# Mutational analysis of a minibinder against a Solirubrobacterales MGMT family protein

The target was an MGMT family protein from Solirubrobacterales.

Target sequence: MAGSANDARIRAQVLDIVRRLQVGRLTTHQAIGDELDVPARYVAYILSREDDPAVPVHRVVREDGSVGGGRRAAALRGALQVEGVPLDDRGRVTDLATRFERPVLDAESRADPATPPERSPLPER

Starting binder sequence: MRIFVFTPRGPRLTARVALERDDDGDYALAMSVLRTEDAPRRDPEPIAYVFLVAPTLEDLEREAERALRRIARRYFGDDTTRITWEAVEER

Co-folded model of the target and the binder:
């Protein structure tokens, strides 16, 4: 596939945006896609394949408040409920507008061409 | 919502768990893993998130333990962690 270096850069940017979402805050695949100039479905694809447990993929929903689909949909809804995010009978976030955070790319402070080895010591002790 | 206490040799971890059955009869589990000292706070920030789907509770428990051990190893370097499942009152 052409552009594999570009694909890796886009993936890193998506993950950077998502890692910064805190409990109770949400964004959408479309908003991320708009910020990065990629289709929302590509953002959803990236997040559906993410294996890093530190990445809160459940905090990215569709514009209508529904979670990304697939086999994990029920688990993702459960994670939102654990965080106190209300869902309606159809599994849609009911207060998305109040929880929404606009994606913001980290400024051009990245000097390294590759992401440094993951270094996520627990924020506490 | 159910909360499980995870007792590693290092810092203690607690998993907040959501468990559901999906339309296919599979079990869907979401775990938010916290430092146990943070669990009583109103909005604790988890250190990890696990999303599992399995055909039986037995399979799900096994996969959840595997995931918790991997998290403990990754963040604390401790793979001898003993896992204890407890029902804890929700907040």

All structures and effects on binding described here were computed, and none was tested experimentally.

## 1. Y49P + F51E

With Y49P + F51E, the modelled interface deteriorated sharply relative to the starting design, which remained the template, meaning the best design so far. The variant could not be placed reliably on the target.

Both positions lay on binder strand 4. Y49 had made a backbone-to-backbone hydrogen bond with target P53, covered the stretch from A54 to P56 along with H58 and R59, and hydrogen-bonded to R59. F51 had rested against target V57, H58, A75, L76 and A79. Proline lacks a backbone amide hydrogen, and glutamate is costly to bury on a largely nonpolar surface, so either could have been responsible.

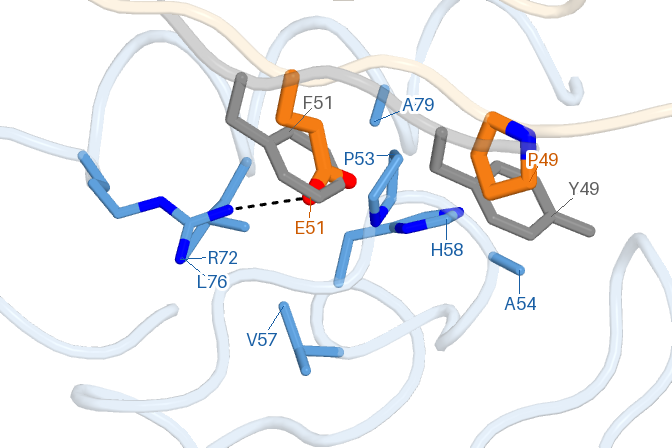
Y49P + F51E near target P53, H58, L76 and A79, with old side chains in gray, new ones in orange and target residues in blue. Dashes in these pictures mark polar contacts in a single prediction; the text counts only contacts that most of the models share.

## 2. F51L

F51L made the modelled interaction stronger, and this variant became the template. Leucine kept the contacts with target A75 and L76 but gave up those with V57, H58 and A79. Elsewhere, the backbone of binder V53 gained a hydrogen bond to target R71, while binder A30 lost contact with A75. The smaller, still nonpolar side chain may have let strand 4 settle more favorably against the target helix.

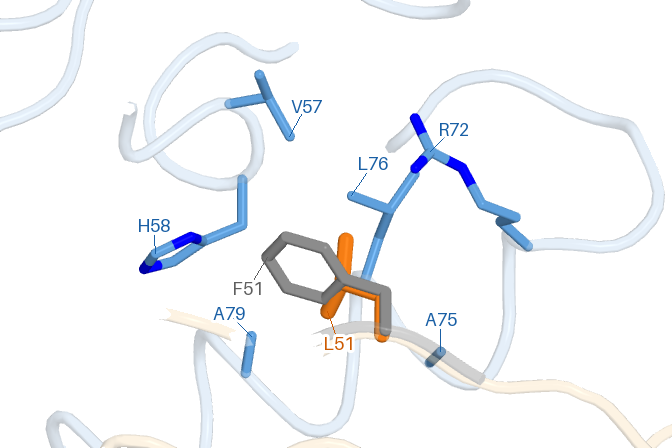
F51L beside target V57, H58, A75, L76 and A79.

## 3. L29R + P46I

The predicted effect of L29R + P46I was strongly negative, and the template was kept. No dependable binding mode emerged. Binder L29, on strand 3, had only grazed target A75, and the loop residue P46 had lightly touched target V23, R59 and E83. Such marginal contacts did not explain the loss, although either mutation might have disturbed the binder's own structure.

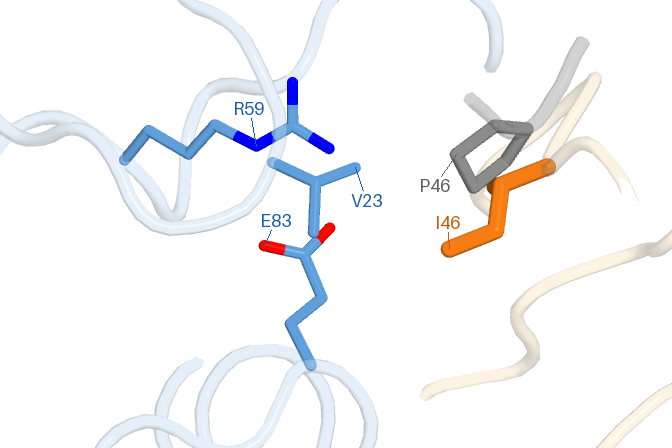
P46I near target V23, R59 and E83.

## 4. A48K + L52E

A48K + L52E ranked far lower than the template and was discarded. The model gave no trustworthy position for the binder. On strand 4, A48 had sat against target P53, whereas L52 had scarcely reached target A75. A long lysine may have fitted poorly beside P53, or glutamate may have destabilized the strand by replacing a hydrophobic residue.

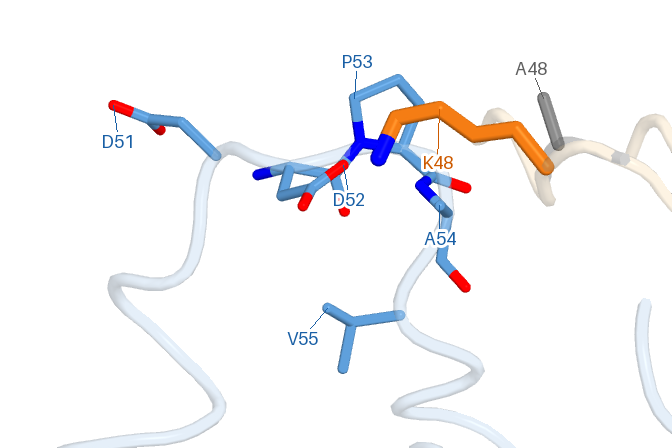
A48K beside target D52, P53 and A54, with the variant laid onto the earlier design's pose.

## 5. E45S + Y75H

E45S + Y75H left the modelled interface about as good as before and was not adopted. The binder loop residue E45 had touched target V23, hydrogen-bonded to its backbone and formed a salt bridge with R59. Serine maintained none of these interactions. In binder helix 1, histidine lost the faint contact of Y75 with target A54. The salt bridge thus appeared dispensable here, perhaps because exposed charges are nearly as well satisfied by water.

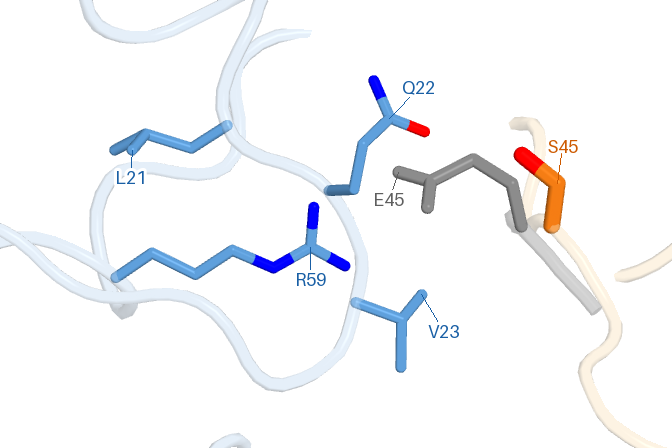
E45S near target Q22, V23 and R59.

## 6. D43N + Y49V

The modelled interface improved with D43N + Y49V, and both mutations joined L51 in the new template. Binder D43 had made no lasting target contact, but asparagine at this loop position lay against target V23 and hydrogen-bonded to the backbone of E83. Removing a negative charge may have eased the approach to that acidic residue.

V49 retained the backbone hydrogen bond with target P53 and the contact with H58, while shedding the tyrosine's other interactions, including its hydrogen bond to R59. Valine favors strand conformations and may have supported the backbone pairing. Neither mutation was tried alone, so the gain belonged to the pair.

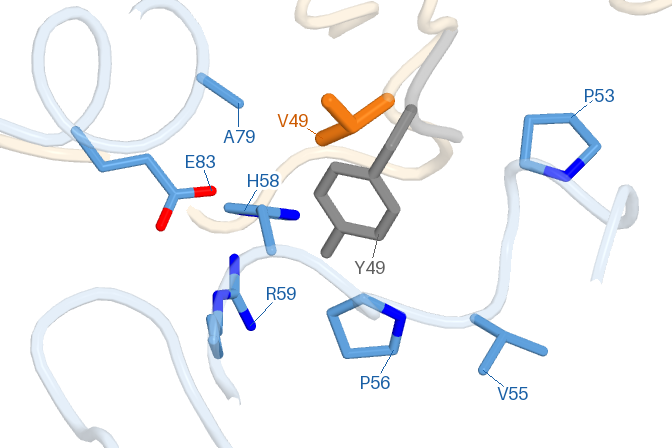
Y49V among target P53, V55, P56, H58 and R59.

## 7. I3F

I3F had an essentially neutral predicted effect, and the template stood. Neither isoleucine nor phenylalanine at this position on binder strand 1 engaged the target consistently.

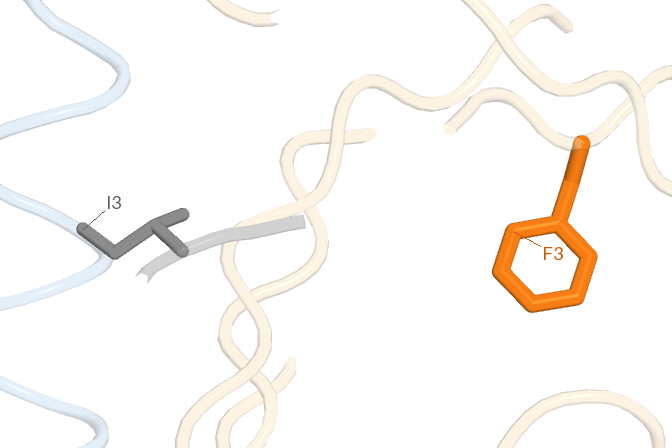
I3F, with the old binder laid onto the new pose and no target residue near enough to draw.

## 8. D78Q

The ranking hardly moved with D78Q, which was not retained. This binder loop position made no persistent target contact before or after, so removing its charge probably mattered little to the interface.

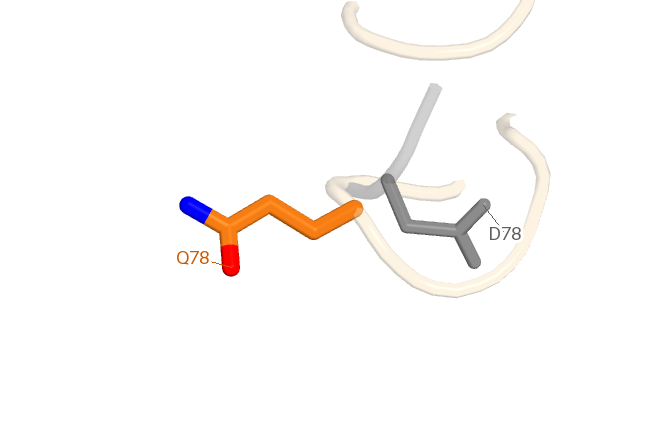
D78Q, with no target residue close enough to show.

## 9. E45S + L51D

Under E45S + L51D, the modelled interaction became much weaker, and the template was unchanged. The binder no longer had a credible placement. E45 had contacted target Q22 and V23, with the same hydrogen bond and salt bridge as before, and L51 had nestled against target R72, A75 and L76.

Because E45S had been tolerated in trial 5, albeit on an earlier template and with another partner, L51D was the likelier cause. As in trial 1, a carboxylate had been directed at a mostly nonpolar patch.

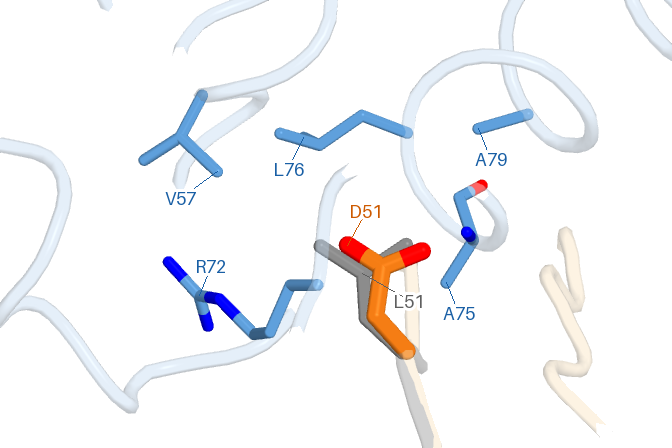
L51D near target R72, A75 and L76, with the variant laid onto the earlier design's pose.

## 10. L29Y

L29Y ranked lower than the template and was dropped. Tyrosine, like leucine, only brushed target A75, so the contacts offered no explanation. Since its neighbors on binder strand 3, A28 and A30, faced the target, residue 29 probably pointed into the binder's core. A bulky ring there, like the arginine of trial 3, may have fitted poorly.

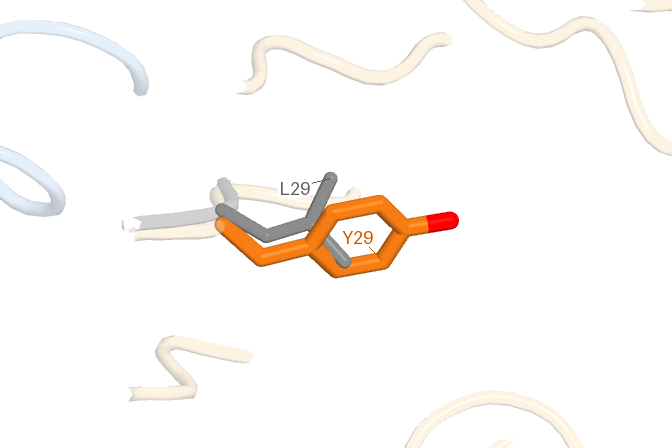
L29Y, with no target residue within drawing range.

## 11. E20L

With E20L, the modelled interaction was about as strong as before, and the mutation was set aside. On binder strand 2, glutamate had leaned on target A74, whereas leucine met G78 one helical turn along. One small contact had apparently been traded for another of similar value.

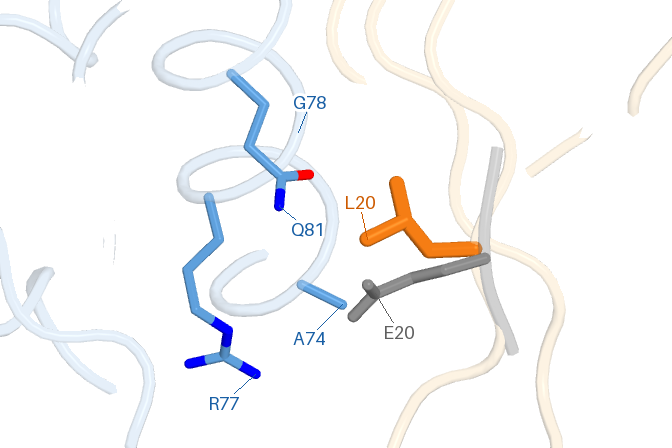
E20L beside target A74, R77, G78 and Q81.

## 12. M1V + A39P

M1V + A39P produced no appreciable predicted change and was not carried forward. Valine lost the glancing contact of the binder's first residue with target Q81. Binder loop position 39 had no regular target partner as either alanine or proline.

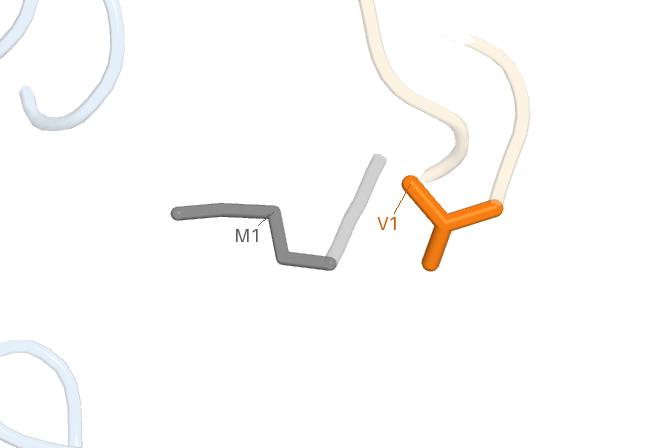
M1V, with the old binder laid onto the new pose and no target residue nearby to draw.

## 13. I3F + Y75F

I3F + Y75F ranked level with the template, which stayed in place. Binder F3 now just reached target Q81, while F75 lacked the tyrosine's slight contact with target A54. In agreement with trials 5 and 7, both positions seemed peripheral.

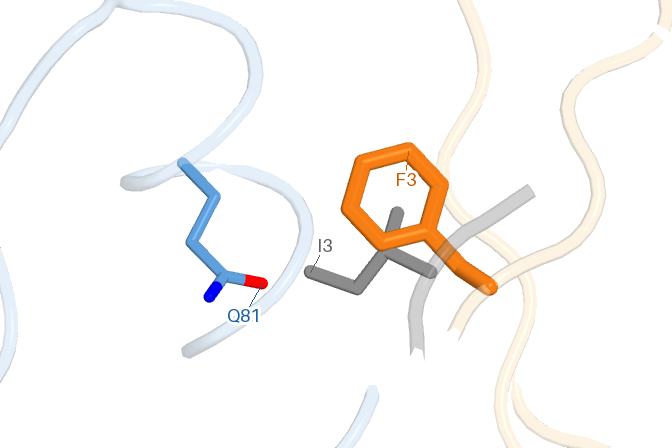
I3F near target Q81.

## 14. D23E

The modelled interface neither improved nor deteriorated with D23E, and the aspartate was kept. The mutation lengthened an acidic side chain in a binder loop that, at this position, had no stable target contact in either form.

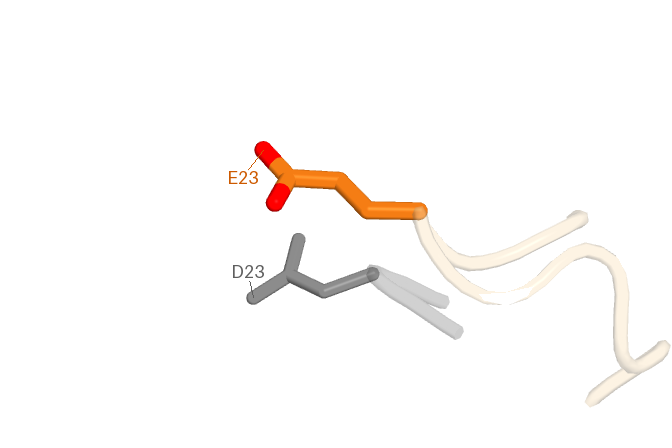
D23E, shown without target residues because none was close enough.

## 15. V17A

The predicted effect of V17A was negligible, leaving the template as it was. Both valine and alanine at this position on binder strand 2 only skimmed target V82, so the extra methyl groups apparently added little.

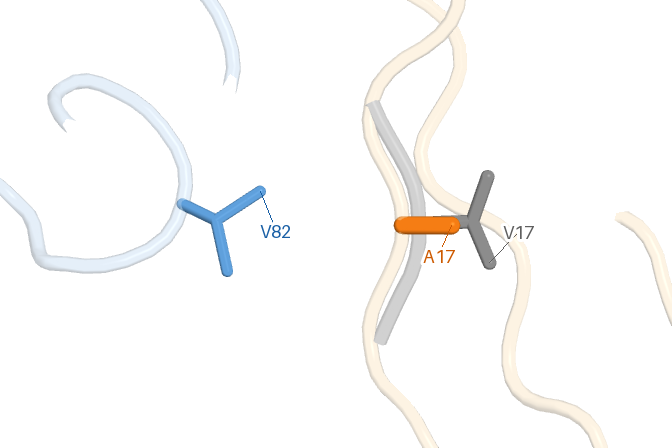
V17A near target V82.

## 16. V17A + E20L

Combined, V17A + E20L ranked much like the template and were not taken up. Binder A17 still grazed target V82, and L20 again exchanged target A74 for G78. The two individually neutral mutations on strand 2 showed no sign of cooperating.

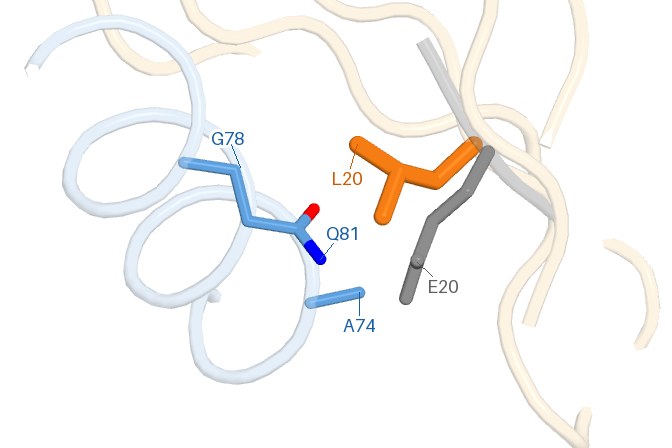
E20L near target A74, G78 and Q81, with the old binder laid onto the new pose.

## 17. A87L + V88T

A87L + V88T made little difference to the modelled interaction, and the template was retained. Neither position on binder strand 5 held a target contact, whether with the added bulk of leucine or the hydroxyl of threonine.

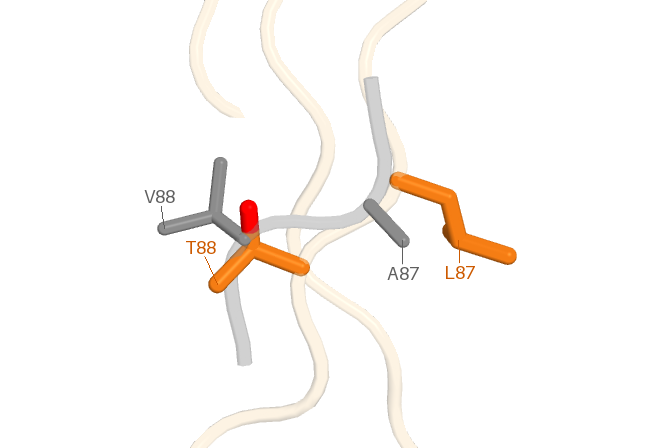
A87L + V88T, with no target residue near enough to include.

## 18. A67E

For A67E, the predicted effect was close to neutral, and the mutation was not kept. Like the alanine it replaced in binder helix 1, the glutamate found no steady partner on the target.

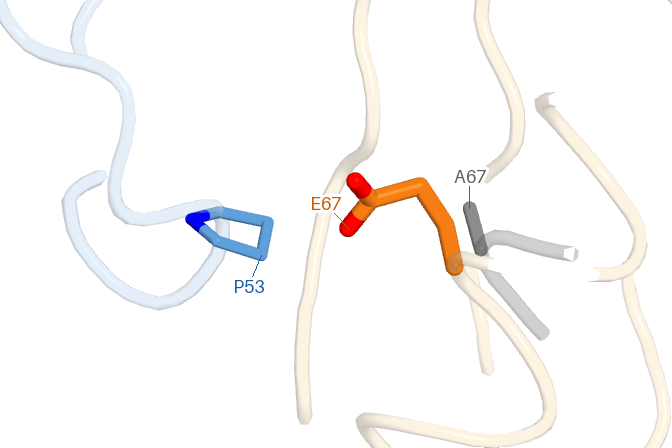
A67E and target P53.

## 19. A48Q + L51I

The modelled interface deteriorated greatly with A48Q + L51I, and the template was preserved. Binder Q48 still touched target P53, and I51 kept target A75 and L76 but lost R72. Further losses spread across the interface: the backbone hydrogen bond from binder V49 to target P53, the salt bridge from binder R74 to target D52, and the contact of binder E20 with target A74.

Strand 4 may have been displaced by the larger residue at 48, which would fit trial 4, or by isoleucine's branching close to the backbone. The paired mutations could not distinguish these possibilities.

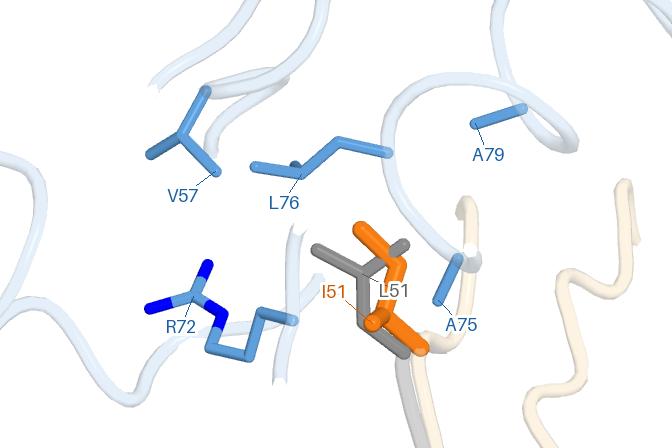
L51I beside target V57, R72, A75, L76 and A79.

## The best design and what the target favors

The best design came from trial 6 and carried D43N, Y49V and F51L. It ranked far higher than the starting design, and its interface was predicted with confidence.

Final binder sequence: MRIFVFTPRGPRLTARVALERDDDGDYALAMSVLRTEDAPRRNPEPIAVVLLVAPTLEDLEREAERALRRIARRYFGDDTTRITWEAVEER

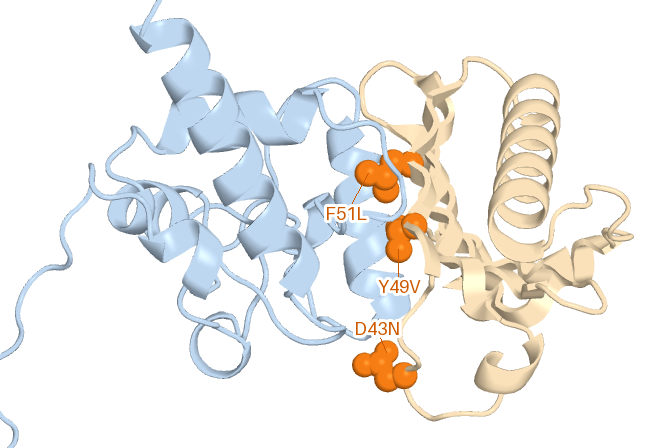
The final complex, with the target in pale blue, the binder in pale orange and side chains that differ from the start as orange spheres.

The predictions favored an interface built on binder strand 4. Leucine at 51, against target R72, A75 and L76, outperformed phenylalanine in the only isolated improvement. Position 49 suited a residue that could maintain the backbone hydrogen bond to target P53, and valine sufficed. Position 48 was best left as alanine beside P53, and binder V53 added contacts with target R71 and R72, including a backbone hydrogen bond to R71.

Binder alanines 18, 28 and 30 lay against the target helix at A74, A75, G78 and A79, while binder R16 touched target V82 and binder R74 paired with target D52. These residues, like V53, were never varied, so their importance remained untested. In the loop near target V23 and E83, the predictions favored neutral N43, at least together with V49, whereas the salt bridge from binder E45 to target R59 appeared optional.

The models argued against tyrosine at binder position 29. On the evidence of paired mutations only, they also disfavored acidic residues or isoleucine at 51, proline at 49, long side chains at 48, charges at 29 or 52, and isoleucine at 46. Mutations at the rim or away from the target brought no predicted gain.